A tryptophan on a loop was the most distinctive residue of this site on bacterial RuvA, a subunit of the Holliday junction branch migration complex. The site also offered nonpolar helical side chains and a glycine-containing loop.

Target sequence: MIGRLRGNILEKQPPLVLLEANGVGYEVHMPMTCFYELPELGQEAIVFTHFVVREDAQLLYGFNDKQERALFRELIKVNGVGPKLALAILSGMSAQQFVTTVEREEITALVKLPAWAKRPPSAWWWK

Starting minibinder, 92 residues: SREATRRRLQREADDVERDIDDLGRRVVRGDDRRVLRRRYRDITERFEDLLEEVYRADITDRDQRSLFFNALQPLVPALLWIARQLFDDDHD

Here is the predicted structure of the unmutated complex.
């Protein structure tokens, strides 16, 4: 399992970065929030990875720190959430927001839940 | 033009929002789970494609952030709630 890459940035094609490490070019899919933190072309970056092997593909997902990778790994455990959706979700939310989202006692911190969700919004009492 | 692109992406985001809301109401109503699971996968595919389209679009940074943070990112909690209802066999 490839867990970490240190390499030079050869190409940036959001959400994809091409990292060269020891003569090998790795195509790494990153959340856009992580992608924006990468150095400029030709500079070295360190990326923490999650490696997925399927019959028809070998995919690397990359993160700037282990906390974001841990959140990605928790998201893909949710039935109905695959790697592509998990990257999309991470691109717009902090790791703290996603910890709150996946813990049921913290769902009330998501004040934008639709009315059809069965739980009353906790926010009404502090207005 | 950039403005036409921004308006098209906003309309697509509004369509996805309405479809998520409708799906959530059907989940609460207890509609056929096989039908709802298929609908969920269709909607999430559209959501994923739209996010990539926003990042690649020839629009201003301000419009890109507005679409992402104001239109699309707020839909995530509803999607996760729906996924837990439809696919989690030991939900409480």
């Amino acid at each position: 399992m490839i867990g970490r890459l240190r390499g030079n940035i050869l190409e940036k094609q959001p959400p994809l970065v091409l990292l060269e490490a020891n003569g090998v070019g790795y195509e790494v899919h990153m959340p856009m929030t992580c992608f924006y933190e990468l150095p400029e072309l030709g500079q070295e970056a360190i990326v923490f990875t999650h490696f997925v092997v399927r019959e028809d593909a070998q995919l690397l997902y990359g993160f700037n720190d282990k906390q974001e990778r841990a959140l990605f790994r928790e998201l893909i455990k949710v039935n109905g959430v695959g790697p592509k959706l998990a990257l999309a979700i991470l691109s717009g939310m902090s790791a703290q927001q996603f910890v709150t989202t996946v813990e049921r006692e913290e769902i009330t911190a998501l004040v934008k839940l639709p009315a059809w969700a069965k739980r009353p919004p906790s926010a009404w009492w502090w207005k | 033009s950039r403005e036409a692109t921004r308006r098209r992406l906003q309309r697509e985001a509004d369509d996805v929002e309405r479809d998520i809301d409708d799906l959530g109401r059907r989940v609460v109503r207890g509609d056929d789970r096989r039908v709802l699971r298929r609908r969920y996968r269709d909607i999430t595919e559209r959501f994923e494609d739209l996010l990539e389209e926003v990042y690649r679009a020839d629009i201003t940074d301000r419009d890109q952030r507005s679409l992402f943070f104001n239109a699309l990112q707020p839909l995530v909690p509803a999607l996760l709630w729906i996924a837990r209802q439809l696919f989690d066999d030991d939900h409480d």

Every structure, gain, loss and neutral result described here was estimated by computation, not measured.

At the start, binder residues Asp21, Arg25 and Val28 of helix 1 and Ala78, Trp81 and Ile82 of helix 3 surrounded that tryptophan, target Trp116. Binder helix 2 lay along target Gly80, Lys84, Leu85 and Ala88 and reached target Met32. Each variant was made from, and compared with, the best binder so far, called the parent sequence.

Arginine in place of Tyr55, on binder helix 2, ranked far worse. The tyrosine had rested against target Met32, and with arginine the binder could not be placed reliably. A charged, flexible side chain was probably a poor substitute for a ring beside methionine.

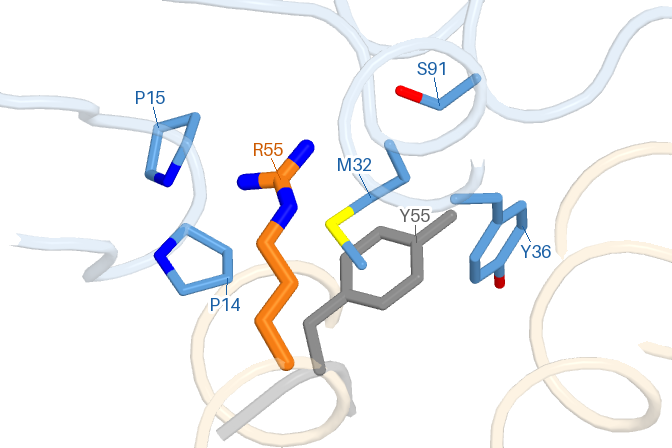
Arginine (orange) in place of binder Tyr55 (gray), with target Pro14, Pro15, Met32, Tyr36 and Ser91 in blue. These views use one predicted model apiece and draw its polar contacts as dashes; the text goes by what most predictions agree on, which may be fewer bonds.

Glycine in place of Ala83, on helix 3, was predicted to be very harmful. The alanine had only grazed target Asn79, yet the variant had no dependable binding arrangement. Glycine's tendency to loosen helices seemed a likelier cause than the loss of so slight a contact.

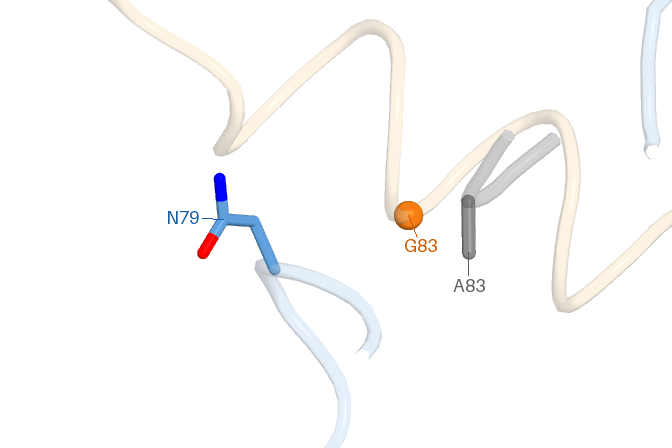
Glycine in place of binder Ala83, with target Asn79.

Arginine in place of Val28, on helix 1, ranked better and entered the parent sequence. Valine had leaned on target Trp116, whereas arginine found no lasting partner. The binder shifted: its Tyr55 gained a hydrogen bond to the backbone of target Ser91, its Gln73 bonded to target Gln97, and its Phe68 met target Trp125, while its Asp21 and Arg25 left target Trp116. The benefit presumably came from this repositioning.

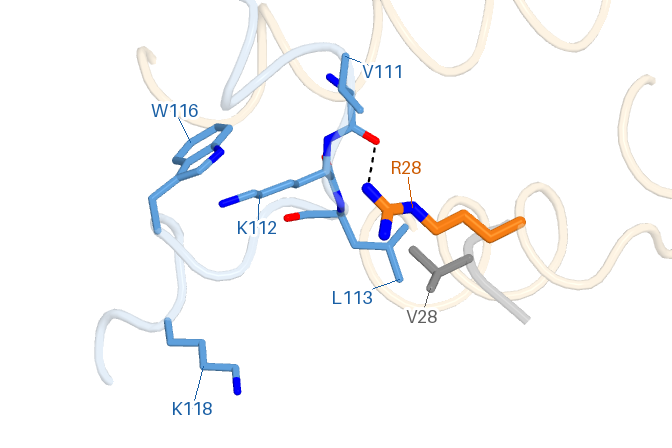
Arginine in place of binder Val28, with target Val111, Lys112, Leu113, Trp116 and Lys118.

Phenylalanine in place of Trp81, on helix 3, ranked about the same and was not kept. Tryptophan had lain against target Val111, and the smaller ring only brushed target Leu110. New contacts from binder Pro77 and Arg84 in the shifted complex may have offset the loss.

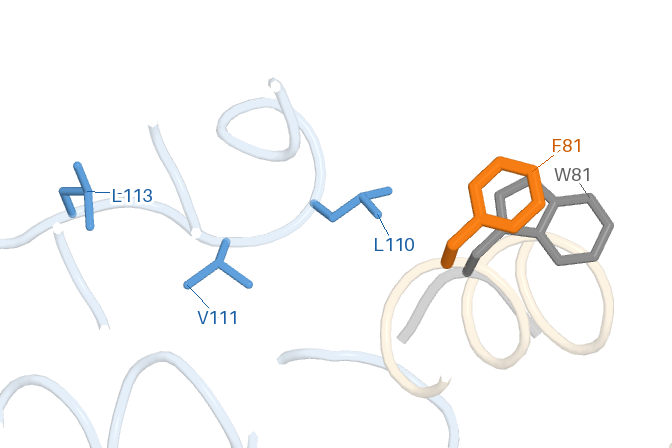
Phenylalanine in place of binder Trp81, with target Leu110, Val111 and Leu113.

Tryptophan in place of Arg6, on helix 1, was predicted to be harmless, and the parent sequence stood. Neither side chain held on to the target. Binder Tyr55 traded its hydrogen bond to target Ser91 for packing against target Pro14.

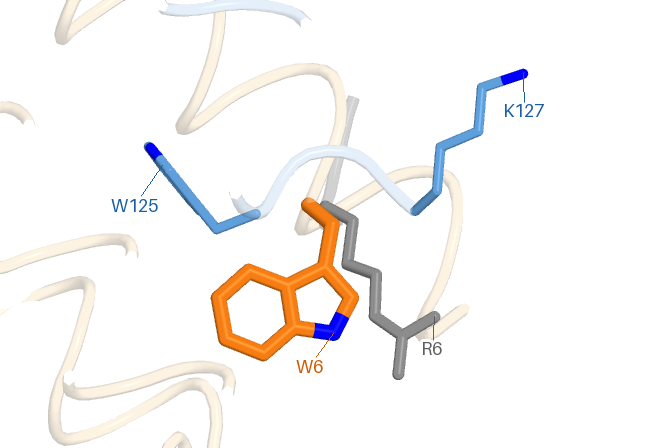
Tryptophan in place of binder Arg6, with target Trp125 and Lys127.

With lysine in place of Gln73 and asparagine in place of Leu80, both on helix 3, the modelled interaction got much weaker. Glutamine had hydrogen-bonded to target Gln97, and leucine had lightly touched target Leu75 and Val81. No trustworthy complex emerged. Either the new charge or a polar amide facing nonpolar residues could have been responsible.

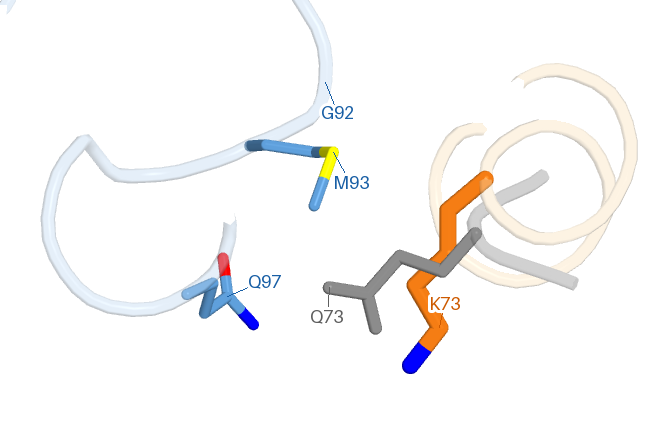
Lysine in place of binder Gln73, overlaid on the parent sequence's pose, with target Gly92, Met93 and Gln97.

Asparagine in place of Arg25, on helix 1, left the ranking essentially unchanged and was not adopted. The arginine had already lost contact with target Trp116, and asparagine made no stable contact either, so there was apparently little to lose.

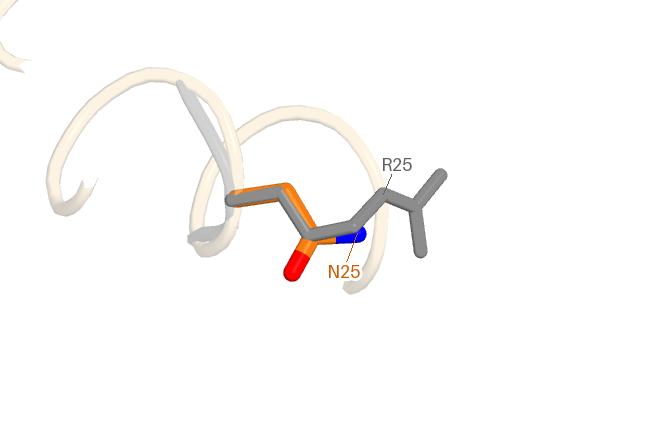
Asparagine in place of binder Arg25, with the old binder overlaid on the new pose.

Glutamate in place of Asp88, on helix 3, ranked level with the parent sequence, which was retained. Aspartate had skimmed target Asn79, and the longer acid skimmed target Val78 as well. Binder Phe68 and Trp81 lost contacts as the complex shifted, at no evident cost.

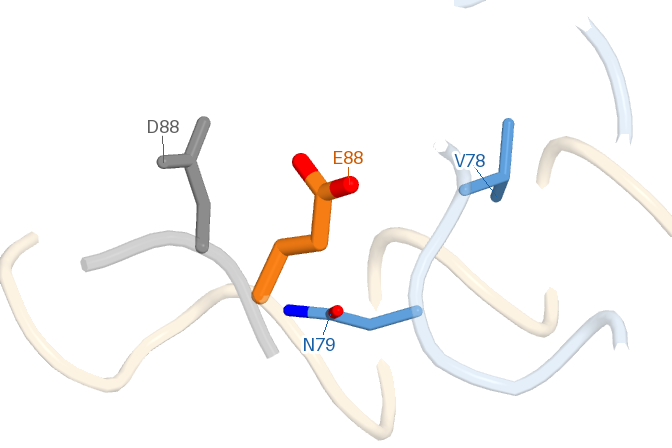
Glutamate in place of binder Asp88, with target Val78 and Asn79.

Tryptophan in place of Glu48, on helix 2, ranked far worse. Glutamate had fitted against target Lys84 and Leu85 and hydrogen-bonded to the latter's backbone. With tryptophan, the binder's placement became uncertain. A bulky indole cannot accept that bond as a carboxylate does, and it probably suited the nearby positive charge less well.

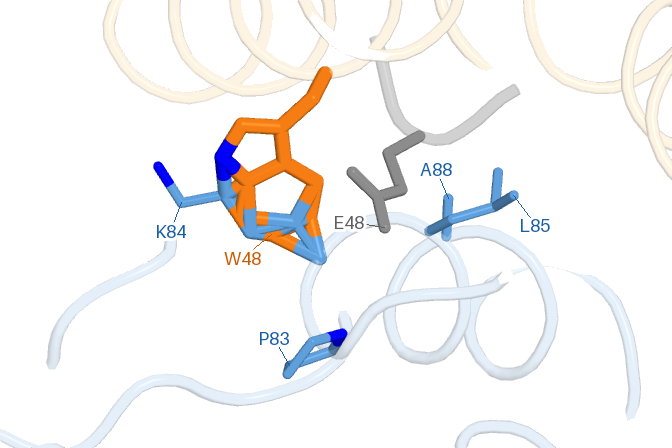
Tryptophan in place of binder Glu48, with target Pro83, Lys84, Leu85 and Ala88.

Arginine in place of Tyr55, now in the parent sequence carrying Arg28, was again predicted to be very harmful. Here the tyrosine had nestled among target Met32, Tyr36 and Ser91, with hydrogen bonds to the latter two. Arginine once more gave no convincing complex, suggesting that the ring mattered in both arrangements.

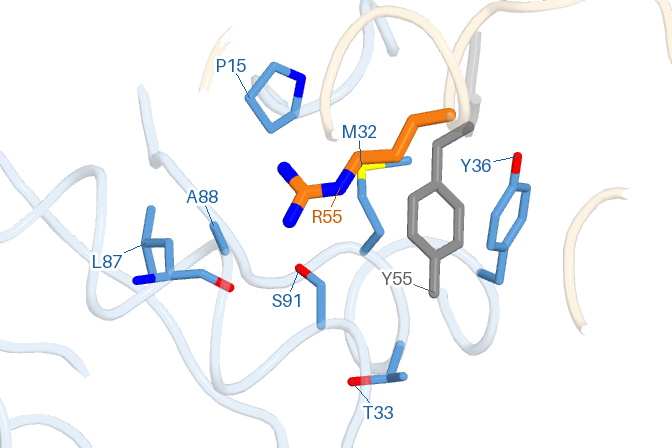
Arginine in place of binder Tyr55, overlaid on the parent sequence's pose, with target residues including Met32, Tyr36 and Ser91.

Tryptophan in place of Ala71, on helix 3, weakened the modelled interaction. Alanine had sat against target Trp124, its backbone hydrogen-bonded to target Arg119. Tryptophan kept neither contact, and binder Tyr55 and Gln73 each lost a hydrogen bond. The large ring may have prevented the close approach that a methyl group allowed.

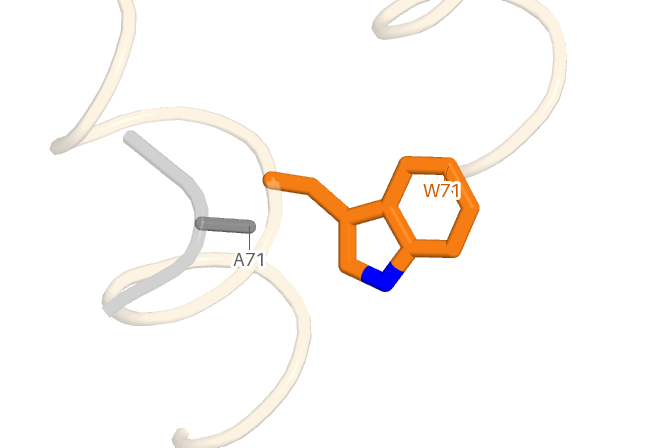
Tryptophan in place of binder Ala71, with the old binder overlaid on the new pose.

Tyrosine in place of Val54, on helix 2, ranked worse. Valine had just reached target Trp125, while tyrosine had no settled contact. Its neighbor, binder Tyr55, moved from target Tyr36 toward target Pro15 and lost its bond to target Ser91, so the harm was plausibly indirect.

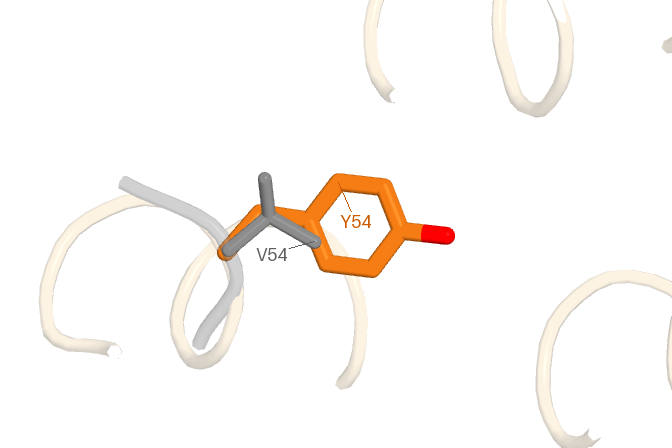
Tyrosine in place of binder Val54, with the old binder overlaid on the new pose.

Serine in place of Gly24, on helix 1, was predicted to be neutral and was not carried forward. Neither residue engaged the target consistently. A salt bridge appeared between binder Glu48 and target Lys84 without lifting the rank.

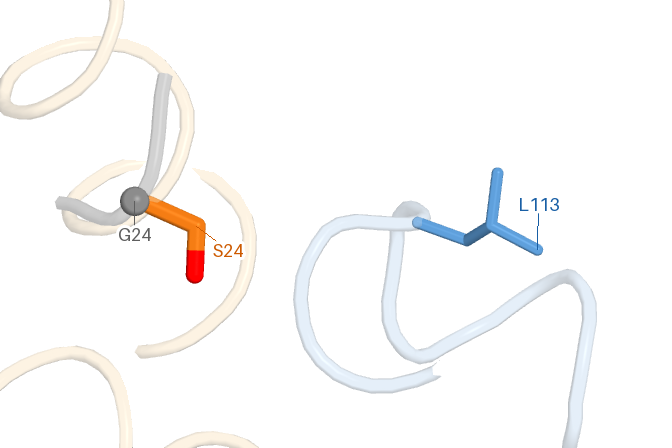
Serine in place of binder Gly24, with target Leu113.

With tyrosine in place of Asp21, on helix 1, the modelled interaction stayed about as strong, and the parent sequence remained. Aspartate had no regular partner at this stage, whereas the ring lay against target Trp116 and Arg119. Binder Leu80 also met target Phe98. Added contacts alone thus did not guarantee a better rank.

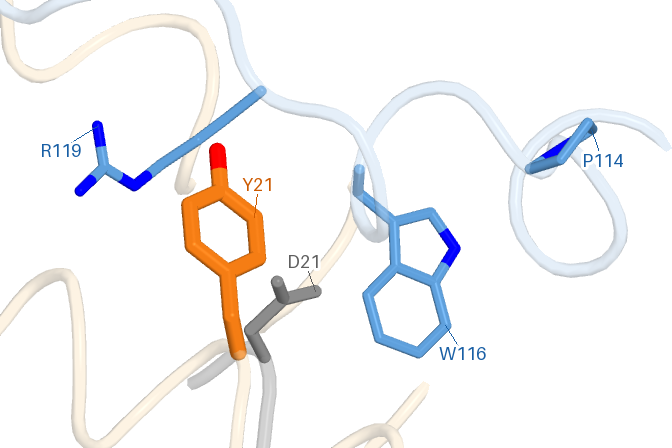
Tyrosine in place of binder Asp21, with target Pro114, Trp116 and Arg119.

Valine in place of Asp21 on helix 1, together with alanine in place of Tyr40 on helix 2, ranked far worse. The aspartate had been free of the target, but the tyrosine had covered target Gly80 and hydrogen-bonded to its backbone. The variant could not be positioned with confidence. Losing the ring and hydroxyl was a plausible cause, though valine also suits helices poorly and neither mutation was tested alone.

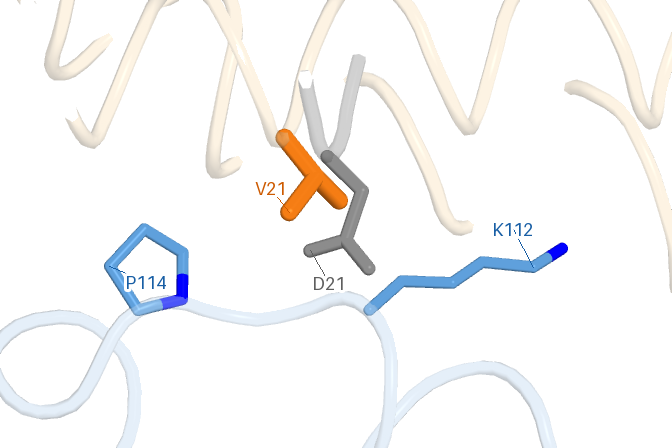
Valine in place of binder Asp21, with target Lys112 and Pro114.

Asparagine in place of Asp89, in the loop after helix 3, was predicted to be harmful. Neither residue had a persistent target contact, yet the binder shifted, its Thr44 and Glu48 losing their packing against target Leu85. The local contacts did not explain why removing this charge mattered.

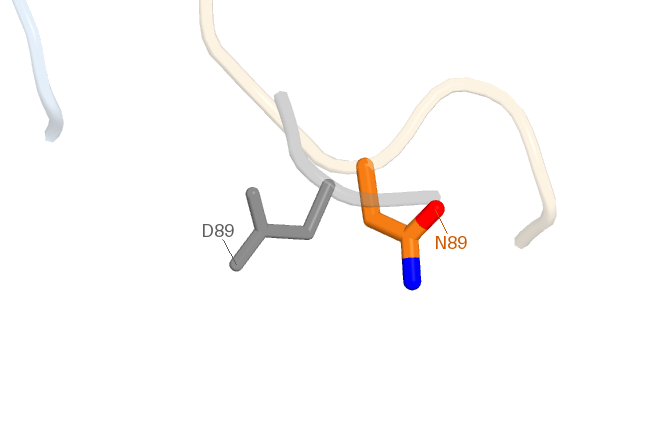
Asparagine in place of binder Asp89, with the old binder overlaid on the new pose.

Tyrosine in place of Thr44, on helix 2, ranked worse. Like threonine, it touched target Leu85, and it added a hydrogen bond to the backbone of target Gly82. However, the binder took up a different pose, suggesting that making room for the ring cost more than the bond returned.

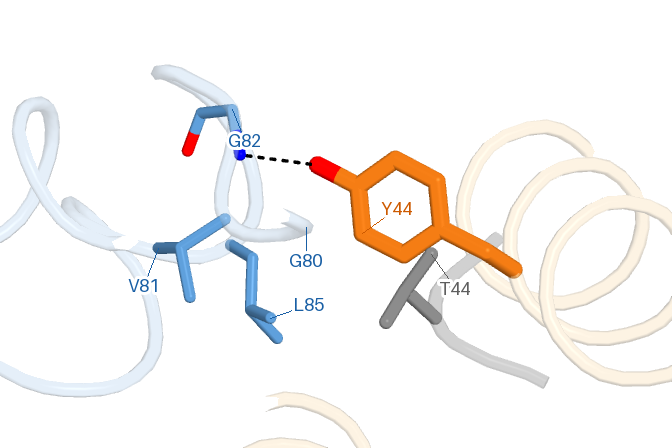
Tyrosine in place of binder Thr44, with target Gly80, Val81, Gly82 and Leu85.

Leucine in place of Pro77, on helix 3, made the modelled interaction much stronger and joined the parent sequence. Proline had scarcely reached target Leu110, whereas leucine packed against it. Binder Arg6 and Leu9 gained contact with target Trp125, and binder Glu17 bonded to target Ser122, although helix 2 lost some packing on target Leu85 and Ala88. Leucine probably helped both by extending nonpolar surface and by restoring the backbone amide hydrogen that a regular helix uses.

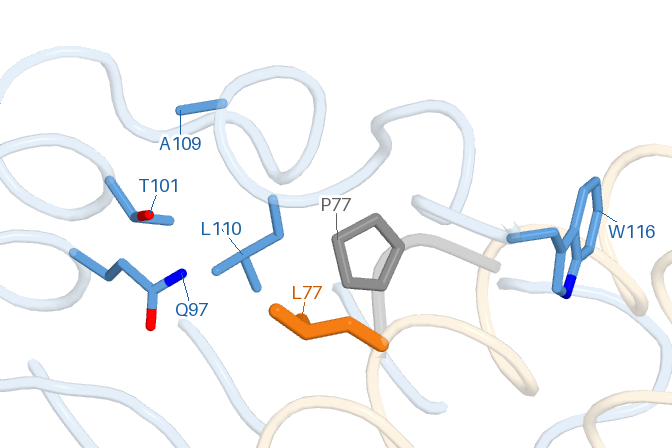
Leucine in place of binder Pro77, with target Gln97, Thr101, Ala109, Leu110 and Trp116.

Glutamine in place of Phe69 and serine in place of Gln73, both on helix 3, ranked better and were kept. Phenylalanine had contacted target Met32, Thr33, Tyr36 and Ser91, while its replacement rested on target Gly92. At binder position 73, a hydrogen bond to target Gln97 gave way to one with the backbone of target Ile89. The binder shifted, its Leu51 returning to target Ala88 and its Asp61 and Gln64 reaching target Tyr36, as helix 1 lost contacts with target Trp124 and Trp125. Smaller side chains may have let helix 3 settle closer, but neither mutation could be credited separately.

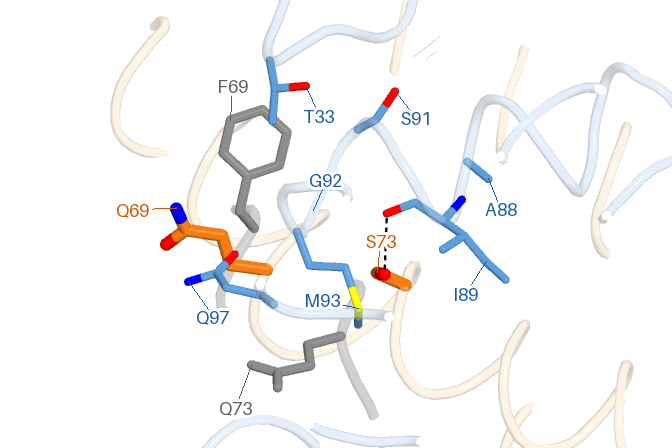
Glutamine in place of binder Phe69 and serine in place of binder Gln73, with target residues including Thr33, Ile89, Ser91, Gly92 and Gln97.

That variant was the best overall. Carrying Arg28, Gln69, Ser73 and Leu77, it ranked far better than the start, and its interface was predicted with confidence.

Final sequence: SREATRRRLQREADDVERDIDDLGRRVRRGDDRRVLRRRYRDITERFEDLLEEVYRADITDRDQRSLFQNALSPLVLALLWIARQLFDDDHD

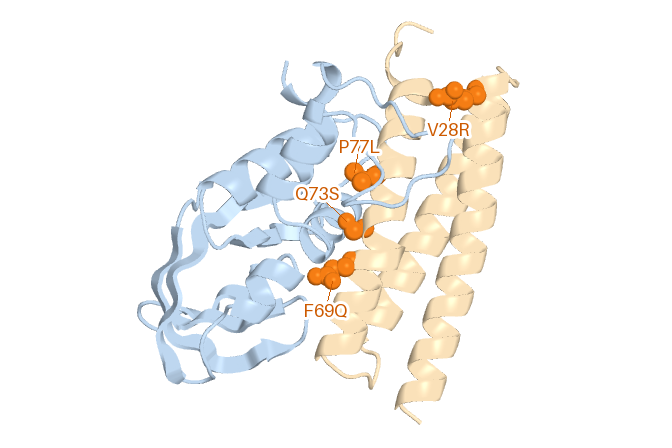
The whole final complex, with the target pale blue, the binder pale orange and side chains that differ from the start as orange spheres.

On binder helix 3, the predictions favored a nonpolar, helix-forming residue at position 77, where leucine ended up against target Met93, Phe98 and Leu113. They also favored the polar pair Gln69 and Ser73 beside target Gly92. Binder Ile20, Asp21, Ala78, Trp81 and Ile82 surrounded target Trp116, while position 28 did better with arginine than with a valine touching that ring. On helix 2, the preferred residues were tyrosine at 55 against target Met32, glutamate at 48 beside target Lys84 and, less certainly, tyrosine at 40 over target Gly80.

The predictions disfavored bulky aromatic replacements at binder positions 44, 48, 54 and 71, arginine at 55, asparagine at 89, and lysine at 73 combined with asparagine at 80. They also argued strongly against proline at 77 and glycine at 83, both poor helix formers.